User: What surface does this 75-residue minibinder cover on its target, a gamma-glutamylcyclotransferase from Bacteroidota?

Target: MRDLASIPALIIYGSLAPGESNHSVMDPIKGEWKKATIKGKLQEGGWGSSLGYNGFIPVSSEDAETINCYVLFSEDLPANWDYLDEFEGDGYRRIQTEYELENDQKGIGFIYALNE

Starting binder: KPDFMELALEKAQELGFKTLREFLEYLEENRDEEGIEEMIDNVAKDAREELSPEEQKRNFLQYDFFLRLFKEAIQ

A model of the two together, with the target as the first chain:
């Protein structure tokens, strides 16, 4: 079972990541965590910025920066989108963006971006 | 519709803190003082009371994690 494109994916760049203050929110959601990068910007906004976690915004490739992140690959994600949406709140919206893994494999995953 | 965490920030600002991180730092520095845990509880209570019952239900996870995060800072 090596087709990661068939497994739901969540890109995590802030407080939910391994070793970060809210990582335990992910405890109910089993899956495999892989280091990755995404292109975009981290900007002040959302409630996380008051705790030191700026939020993702998509920008044109000219303005994009490389952001270190994780991707959680999990068959449990579809059953937990409401849970995650509730935690993030209305200041964030769930969109899709491209990630690149350490082995240069690319894919599309969901990400919580600022709801501007 | 404000999130619980945005309201908690507003209540912390009424106490003189610019950010939730500043509030956390104050709590940790003063964790042995009387009333520190009550201060956390009052911010959470005041923020929650700005929400309707339905909004409180939708914000329960943020409320629960606020209390856990902030009370861990004083242990």
């Amino acid at each position: 079972m090596r087709d990661l494109a068939s497994i739901p994916a969540l890109i995590i760049y802030g407080s939910l990541a391994p070793g970060e203050s809210n990582h335990s929110v992910m405890d109910p959601i089993k899956g495999e965590w892989k280091k990755a990068t995404i292109k975009g910007k981290l900007q002040e906004g959302g409630w996380g910025s008051s705790l030191g976690y700026n939020g993702f915004i998509p920008v044109s490739s000219e303005d994009a920066e490389t952001i270190n992140c994780y991707v959680l690959f999990s068959e449990d994600l579809p059953a937990n989108w409401d849970y995650l949406d509730e935690f993030e709140g209305d200041g964030y919206r769930r969109i899709q963006t491209e990630y690149e893994l350490e082995n240069d494999q690319k894919g599309i995953g969901f990400i919580y971006a600022l709801n501007e | 519709k404000p999130d619980f965490m945005e309201l908690a920030l507003e209540k912390a600002q009424e106490l003189g803190f610019k950010t939730l991180r500043e509030f956390l730092e104050y709590l940790e520095e003063n964790r042995d003082e009387e009333g520190i845990e009550e201060m956390i509880d009052n911010v959470a209570k005041d923020a929650r009371e700005e929400l309707s019952p339905e909004e409180q239900k939708r914000n329960f996870l943020q409320y629960d994690f606020f209390l856990r995060l902030f009370k861990e800072a004083i242990q």

Reply: It covers three partly helical stretches of the target: one around Val25, one bearing Trp47, Ser50 and Leu51, and one running from Tyr83 into a loop at Gly89, Asp90 and Gly91. All structures and effects on binding here are computed, not measured.

User: Binder Leu24 grazes target Leu51. Is the L24F mutant an improvement or a regression?

Reply: A predicted regression. No reliable pose emerges, perhaps because the larger ring fits poorly against its neighbours.

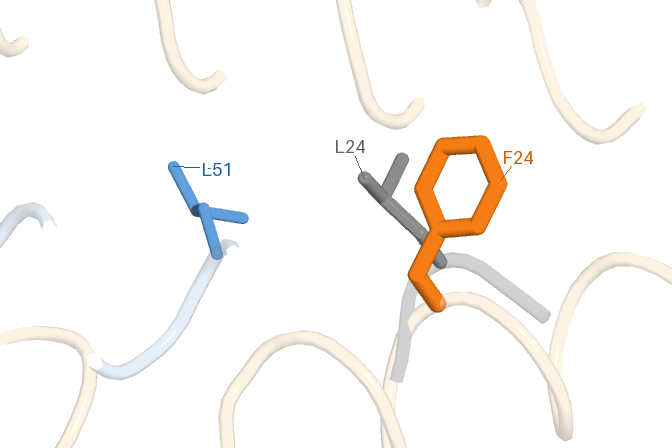
L24F beside target Leu51, with the old side chain gray, the new one orange and target residues blue. Each close-up shows one of several predicted models, with close polar atoms joined by dashes; the text goes by what most predictions agree on, which may be fewer bonds.

User: Binder Asp3 rests on target Gly89 and hydrogen-bonds to the backbone of Asp90, despite their like charges. If we make D3N, do we lose affinity?

Reply: Yes, predicted affinity falls sharply, and the binder's placement becomes uncertain. The carboxylate may suit this loop's backbone well enough to outweigh the repulsion.

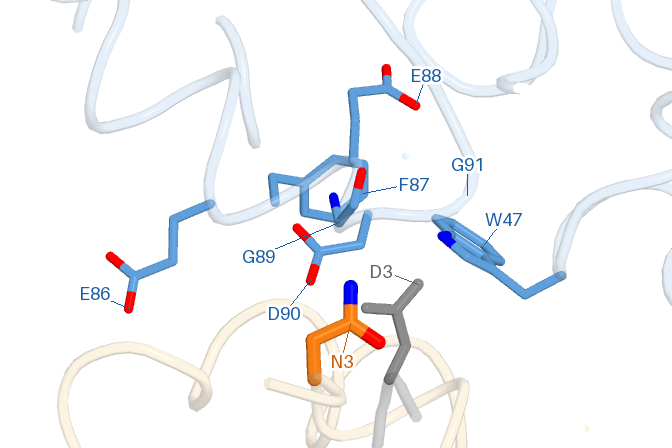
D3N near target Gly89, Asp90 and Gly91.

User: Binder Gln62 lies against target Trp47 and hydrogen-bonds to the Phe87 backbone. What would you expect Q62H to do to binding?

Reply: Probably weaken it greatly, with no dependable pose predicted. A rigid histidine ring may be unable to match glutamine's reach and bonding geometry.

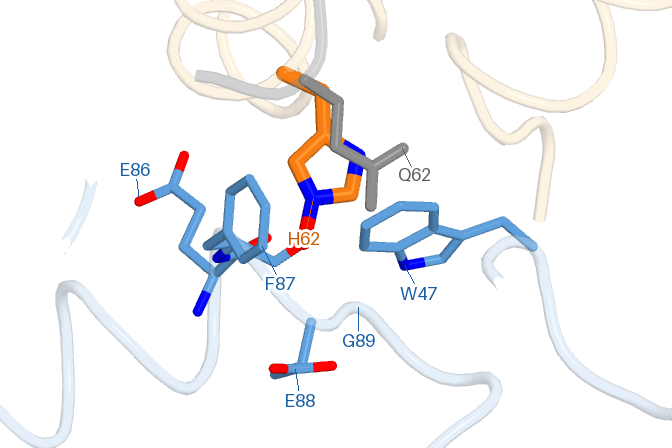
Q62H near target Trp47 and Phe87.

User: Binder Asn59, in helix 4, has no lasting target contact. Is N59G harmful or helpful?

Reply: Neither, by prediction, so it is not kept. Glycine makes no lasting contact either. Elsewhere, binder Arg21 gains contact with target Leu51 while binder Asp3 leaves the target loop, changes that may offset each other.

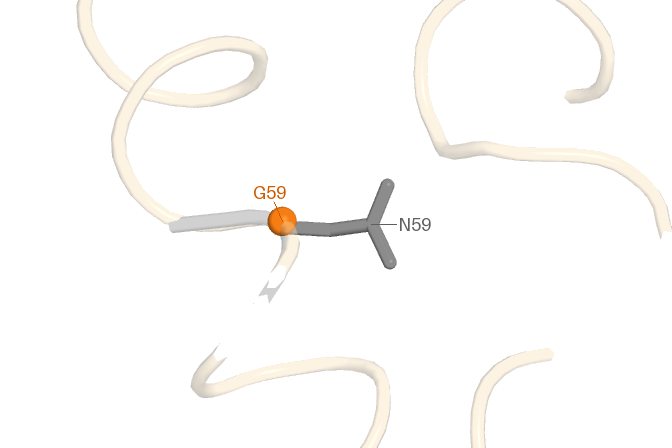
N59G, with no target residue close enough to draw.

User: Binder Leu20 nestles against target Ser50 and Leu51, and its backbone hydrogen-bonds to Ser50. Is L20K an improvement or a regression?

Reply: A large predicted regression, with no convincing bound arrangement. Burying a charge beside target Leu51 is probably costly.

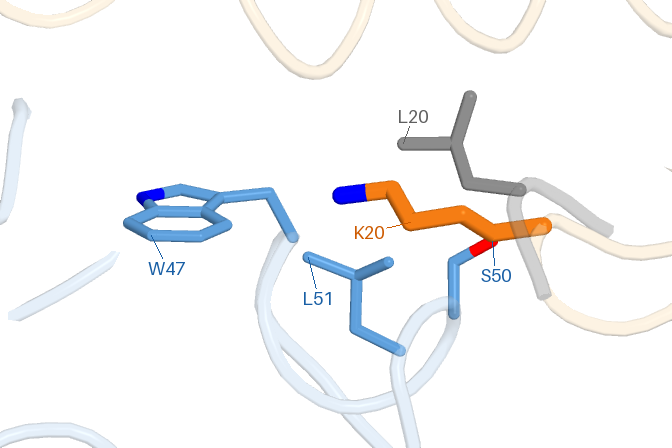
L20K laid onto the earlier design's pose, near target Trp47, Ser50 and Leu51.

User: Binder Arg21 shares a backbone-to-backbone hydrogen bond with target Ser50. Does R21K cost affinity?

Reply: No, predicted affinity rises, making this the best design so far. Lys21 keeps the bond and adds contact with target Leu51, perhaps because its slimmer chain settles there more easily. Binder Asp3 also loses its close approach to the charge of target Asp90.

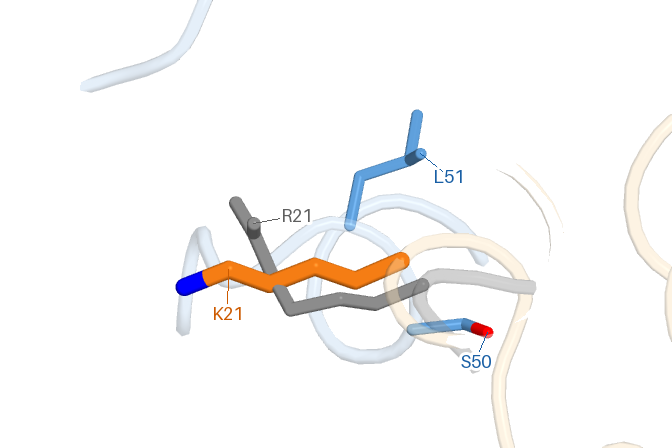
R21K beside target Ser50 and Leu51.

User: Binder Glu6 and Arg58 only brush target Trp47 and Glu86, respectively. What should adding E6D and R58W do to binding?

Reply: Weaken it, according to the prediction, so the pair is dropped. Both contacts stay marginal, which leaves the loss unexplained, and neither edit can be blamed alone.

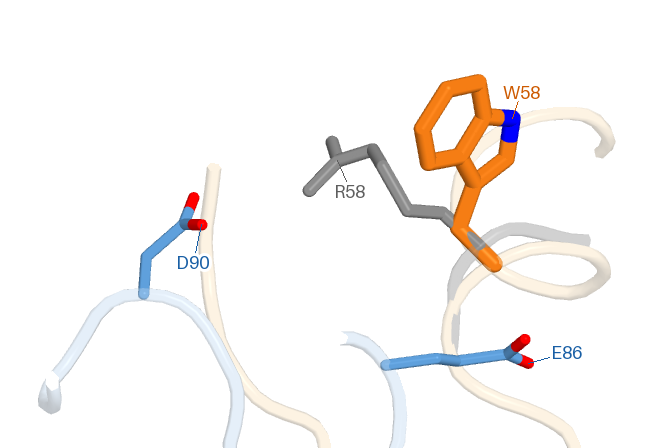
R58W near target Glu86 and Asp90.

User: Binder Thr19 touches target Ser50, and binder Phe65 sits against target Val25 and Phe87. Is T19D with F65L harmful or helpful?

Reply: Very harmful, apparently, and no settled pose is predicted. Leucine may underfill the hydrophobic patch, or aspartate may bring an unwelcome charge; this mutant cannot separate the two.

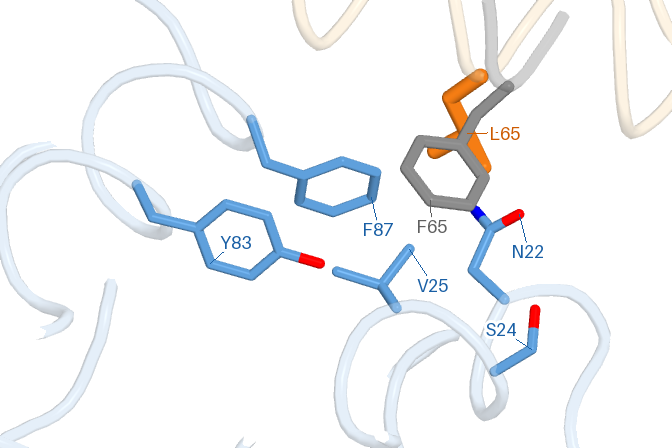
F65L near target Val25, Tyr83 and Phe87.

User: Binder Lys1 has no stable partner on the target. Is K1S an improvement or a regression over the best design so far?

Reply: A predicted improvement, carried forward with R21K. Ser1 lightly touches target Asp90, whose charge is again near binder Asp3. A small polar residue may fit better here, though so faint a contact explains little.

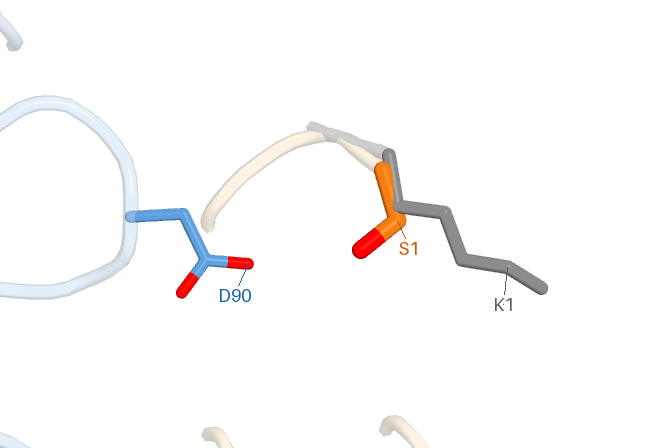
K1S beside target Asp90.

User: Binder Glu6 skims target Trp47, and binder Phe60 skims target Glu86. If we make E6D and F60A, do we lose affinity?

Reply: No, modelled affinity increases, and both edits stay. Asp6 brushes target Gly46 as well as Trp47, while Ala60 still skims target Glu86. These small shifts do not reveal which edit helps, and E6D also appears in the unfavorable pair with R58W.

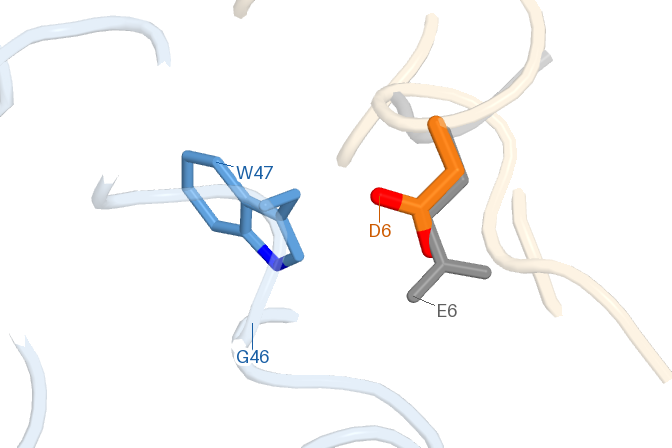
E6D beside target Gly46 and Trp47.

User: Binder Arg58 just reaches target Glu86, while binder Leu61 now lies against target Tyr83, Glu86 and Phe87. What do you expect from R58E with L61Y?

Reply: Much weaker predicted binding, without a trustworthy pose. Glutamate could repel target Glu86, tyrosine could crowd the leucine's site, or both.

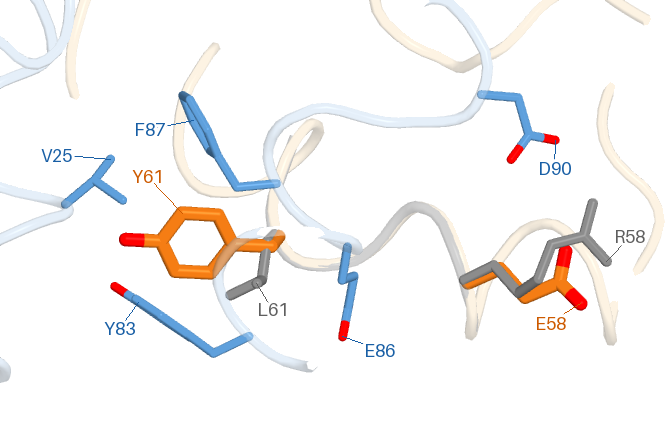
L61Y and R58E laid onto the earlier design's pose, near target Tyr83, Glu86 and Phe87.

User: Binder Leu20 still contacts target Ser50 and Leu51, with backbone hydrogen bonding to Ser50. Is L20S harmful or helpful?

Reply: Very harmful, by prediction. Ser20 keeps both neighbours and some hydrogen bonding, but the backbone-to-backbone bond with target Ser50 disappears, as does binder Thr19's contact there. Since lysine also fares badly, leucine's hydrophobic bulk probably seats this segment.

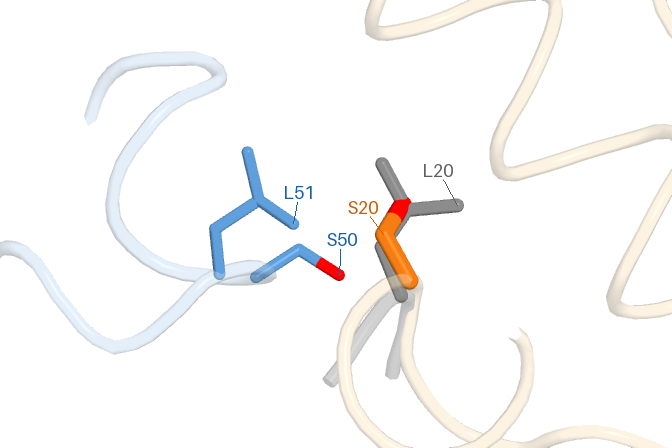
L20S beside target Ser50 and Leu51.

User: Binder Asp3 touches target Gly89 and now bonds to the backbones of Asp90 and Gly91; binder Thr19 touches target Ser50. Is D3M with T19H an improvement or a regression?

Reply: A large predicted regression. Met3 still touches target Gly89 and His19 still touches target Ser50, but the hydrogen bonds to the loop vanish. That is a plausible cause, consistent with D3N, although T19H may contribute.

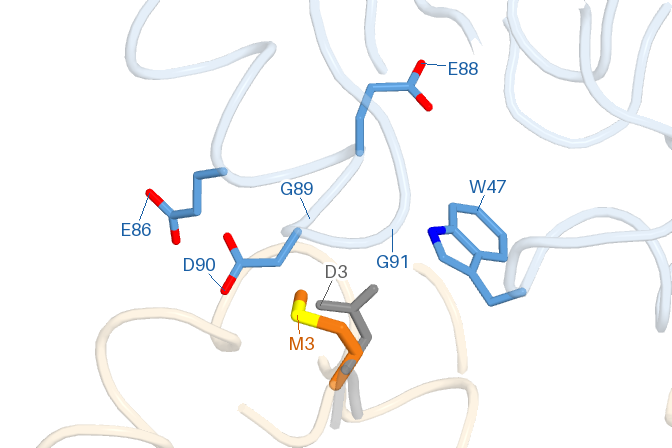
D3M near target Gly89, Asp90 and Gly91.

User: Binder Leu9, in helix 1, leans on target Ser50. Do we lose affinity with L9G?

Reply: No, the prediction is a gain, and L9G joins the best design so far. Gly9 has no persistent target contact, but binder Asp6 now settles against target Trp47. Binder Leu61 loses target Phe87, and binder Asp3 is no longer close to the charge of target Asp90. Removing bulk may let helix 1 sit better, even though glycine usually destabilizes helices.

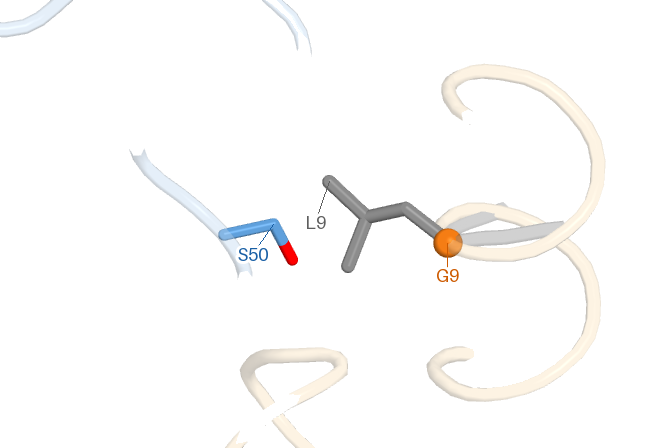
L9G beside target Ser50.

User: With binder Asp6 against target Trp47, what would you expect D6F to do to binding?

Reply: Probably nothing; it is predicted to perform on par, so Asp6 stays. Phe6 also lies against target Trp47, apparently with no net benefit from its ring.

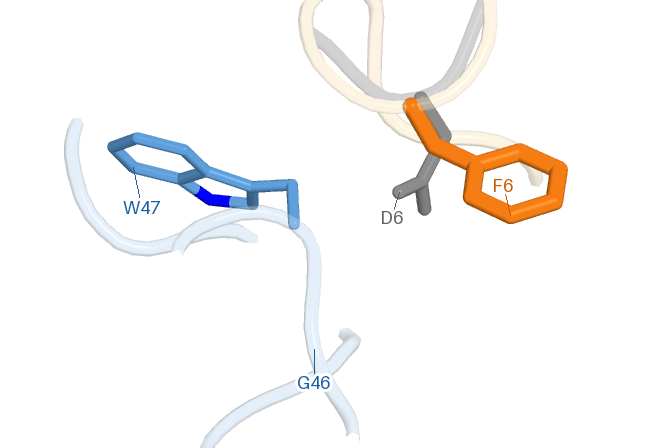
D6F beside target Gly46 and Trp47.

User: Is D6A, shortening that same aspartate against target Trp47, harmful or helpful?

Reply: Neither, by prediction, and Asp6 again stays. Ala6 only grazes target Trp47, suggesting that close packing from this position is dispensable.

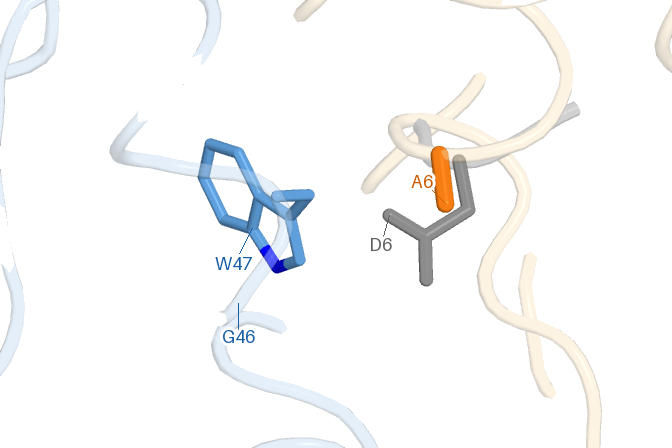
D6A beside target Gly46 and Trp47.

User: Which design is best overall?

Reply: The one carrying K1S, E6D, L9G, R21K and F60A. It is predicted to bind far better than the start, with a confidently modelled interface.

Its sequence: SPDFMDLAGEKAQELGFKTLKEFLEYLEENRDEEGIEEMIDNVAKDAREELSPEEQKRNALQYDFFLRLFKEAIQ

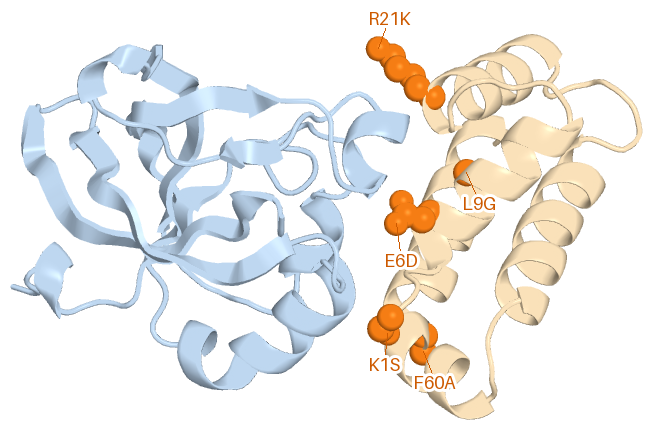
The whole final complex, with the target pale blue, the binder pale orange and side chains that differ from the start as orange spheres.

User: What does this target want from a binder?

Reply: The predictions favor hydrogen-bond partners for the target's loop: binder Asp3 for the Asp90 and Gly91 backbones, and a small polar Ser1, which bonds to target Asp90 in the final design. At target Ser50 and Leu51, they favor hydrophobic Leu20 and slender Lys21 on the binder, both bonding through their backbones. Binder Gln62 offers a flexible amide that bridges target Trp47 and Phe87.

Binder Leu61 and Phe65 supply hydrophobic cover around target Tyr83, Val25 and Phe87, and binder Thr19 meets target Ser50, though these three are changed only in paired edits. Binder Met5, Leu69 and Phe70 add untested nonpolar contacts. Binder position 6 accepts aspartate, phenylalanine or alanine alike, and position 9 does better with glycine than leucine.

On the binder, the predictions argue against replacing Asp3 or Gln62, putting a charged or small polar residue at 20, or enlarging Leu24 to phenylalanine.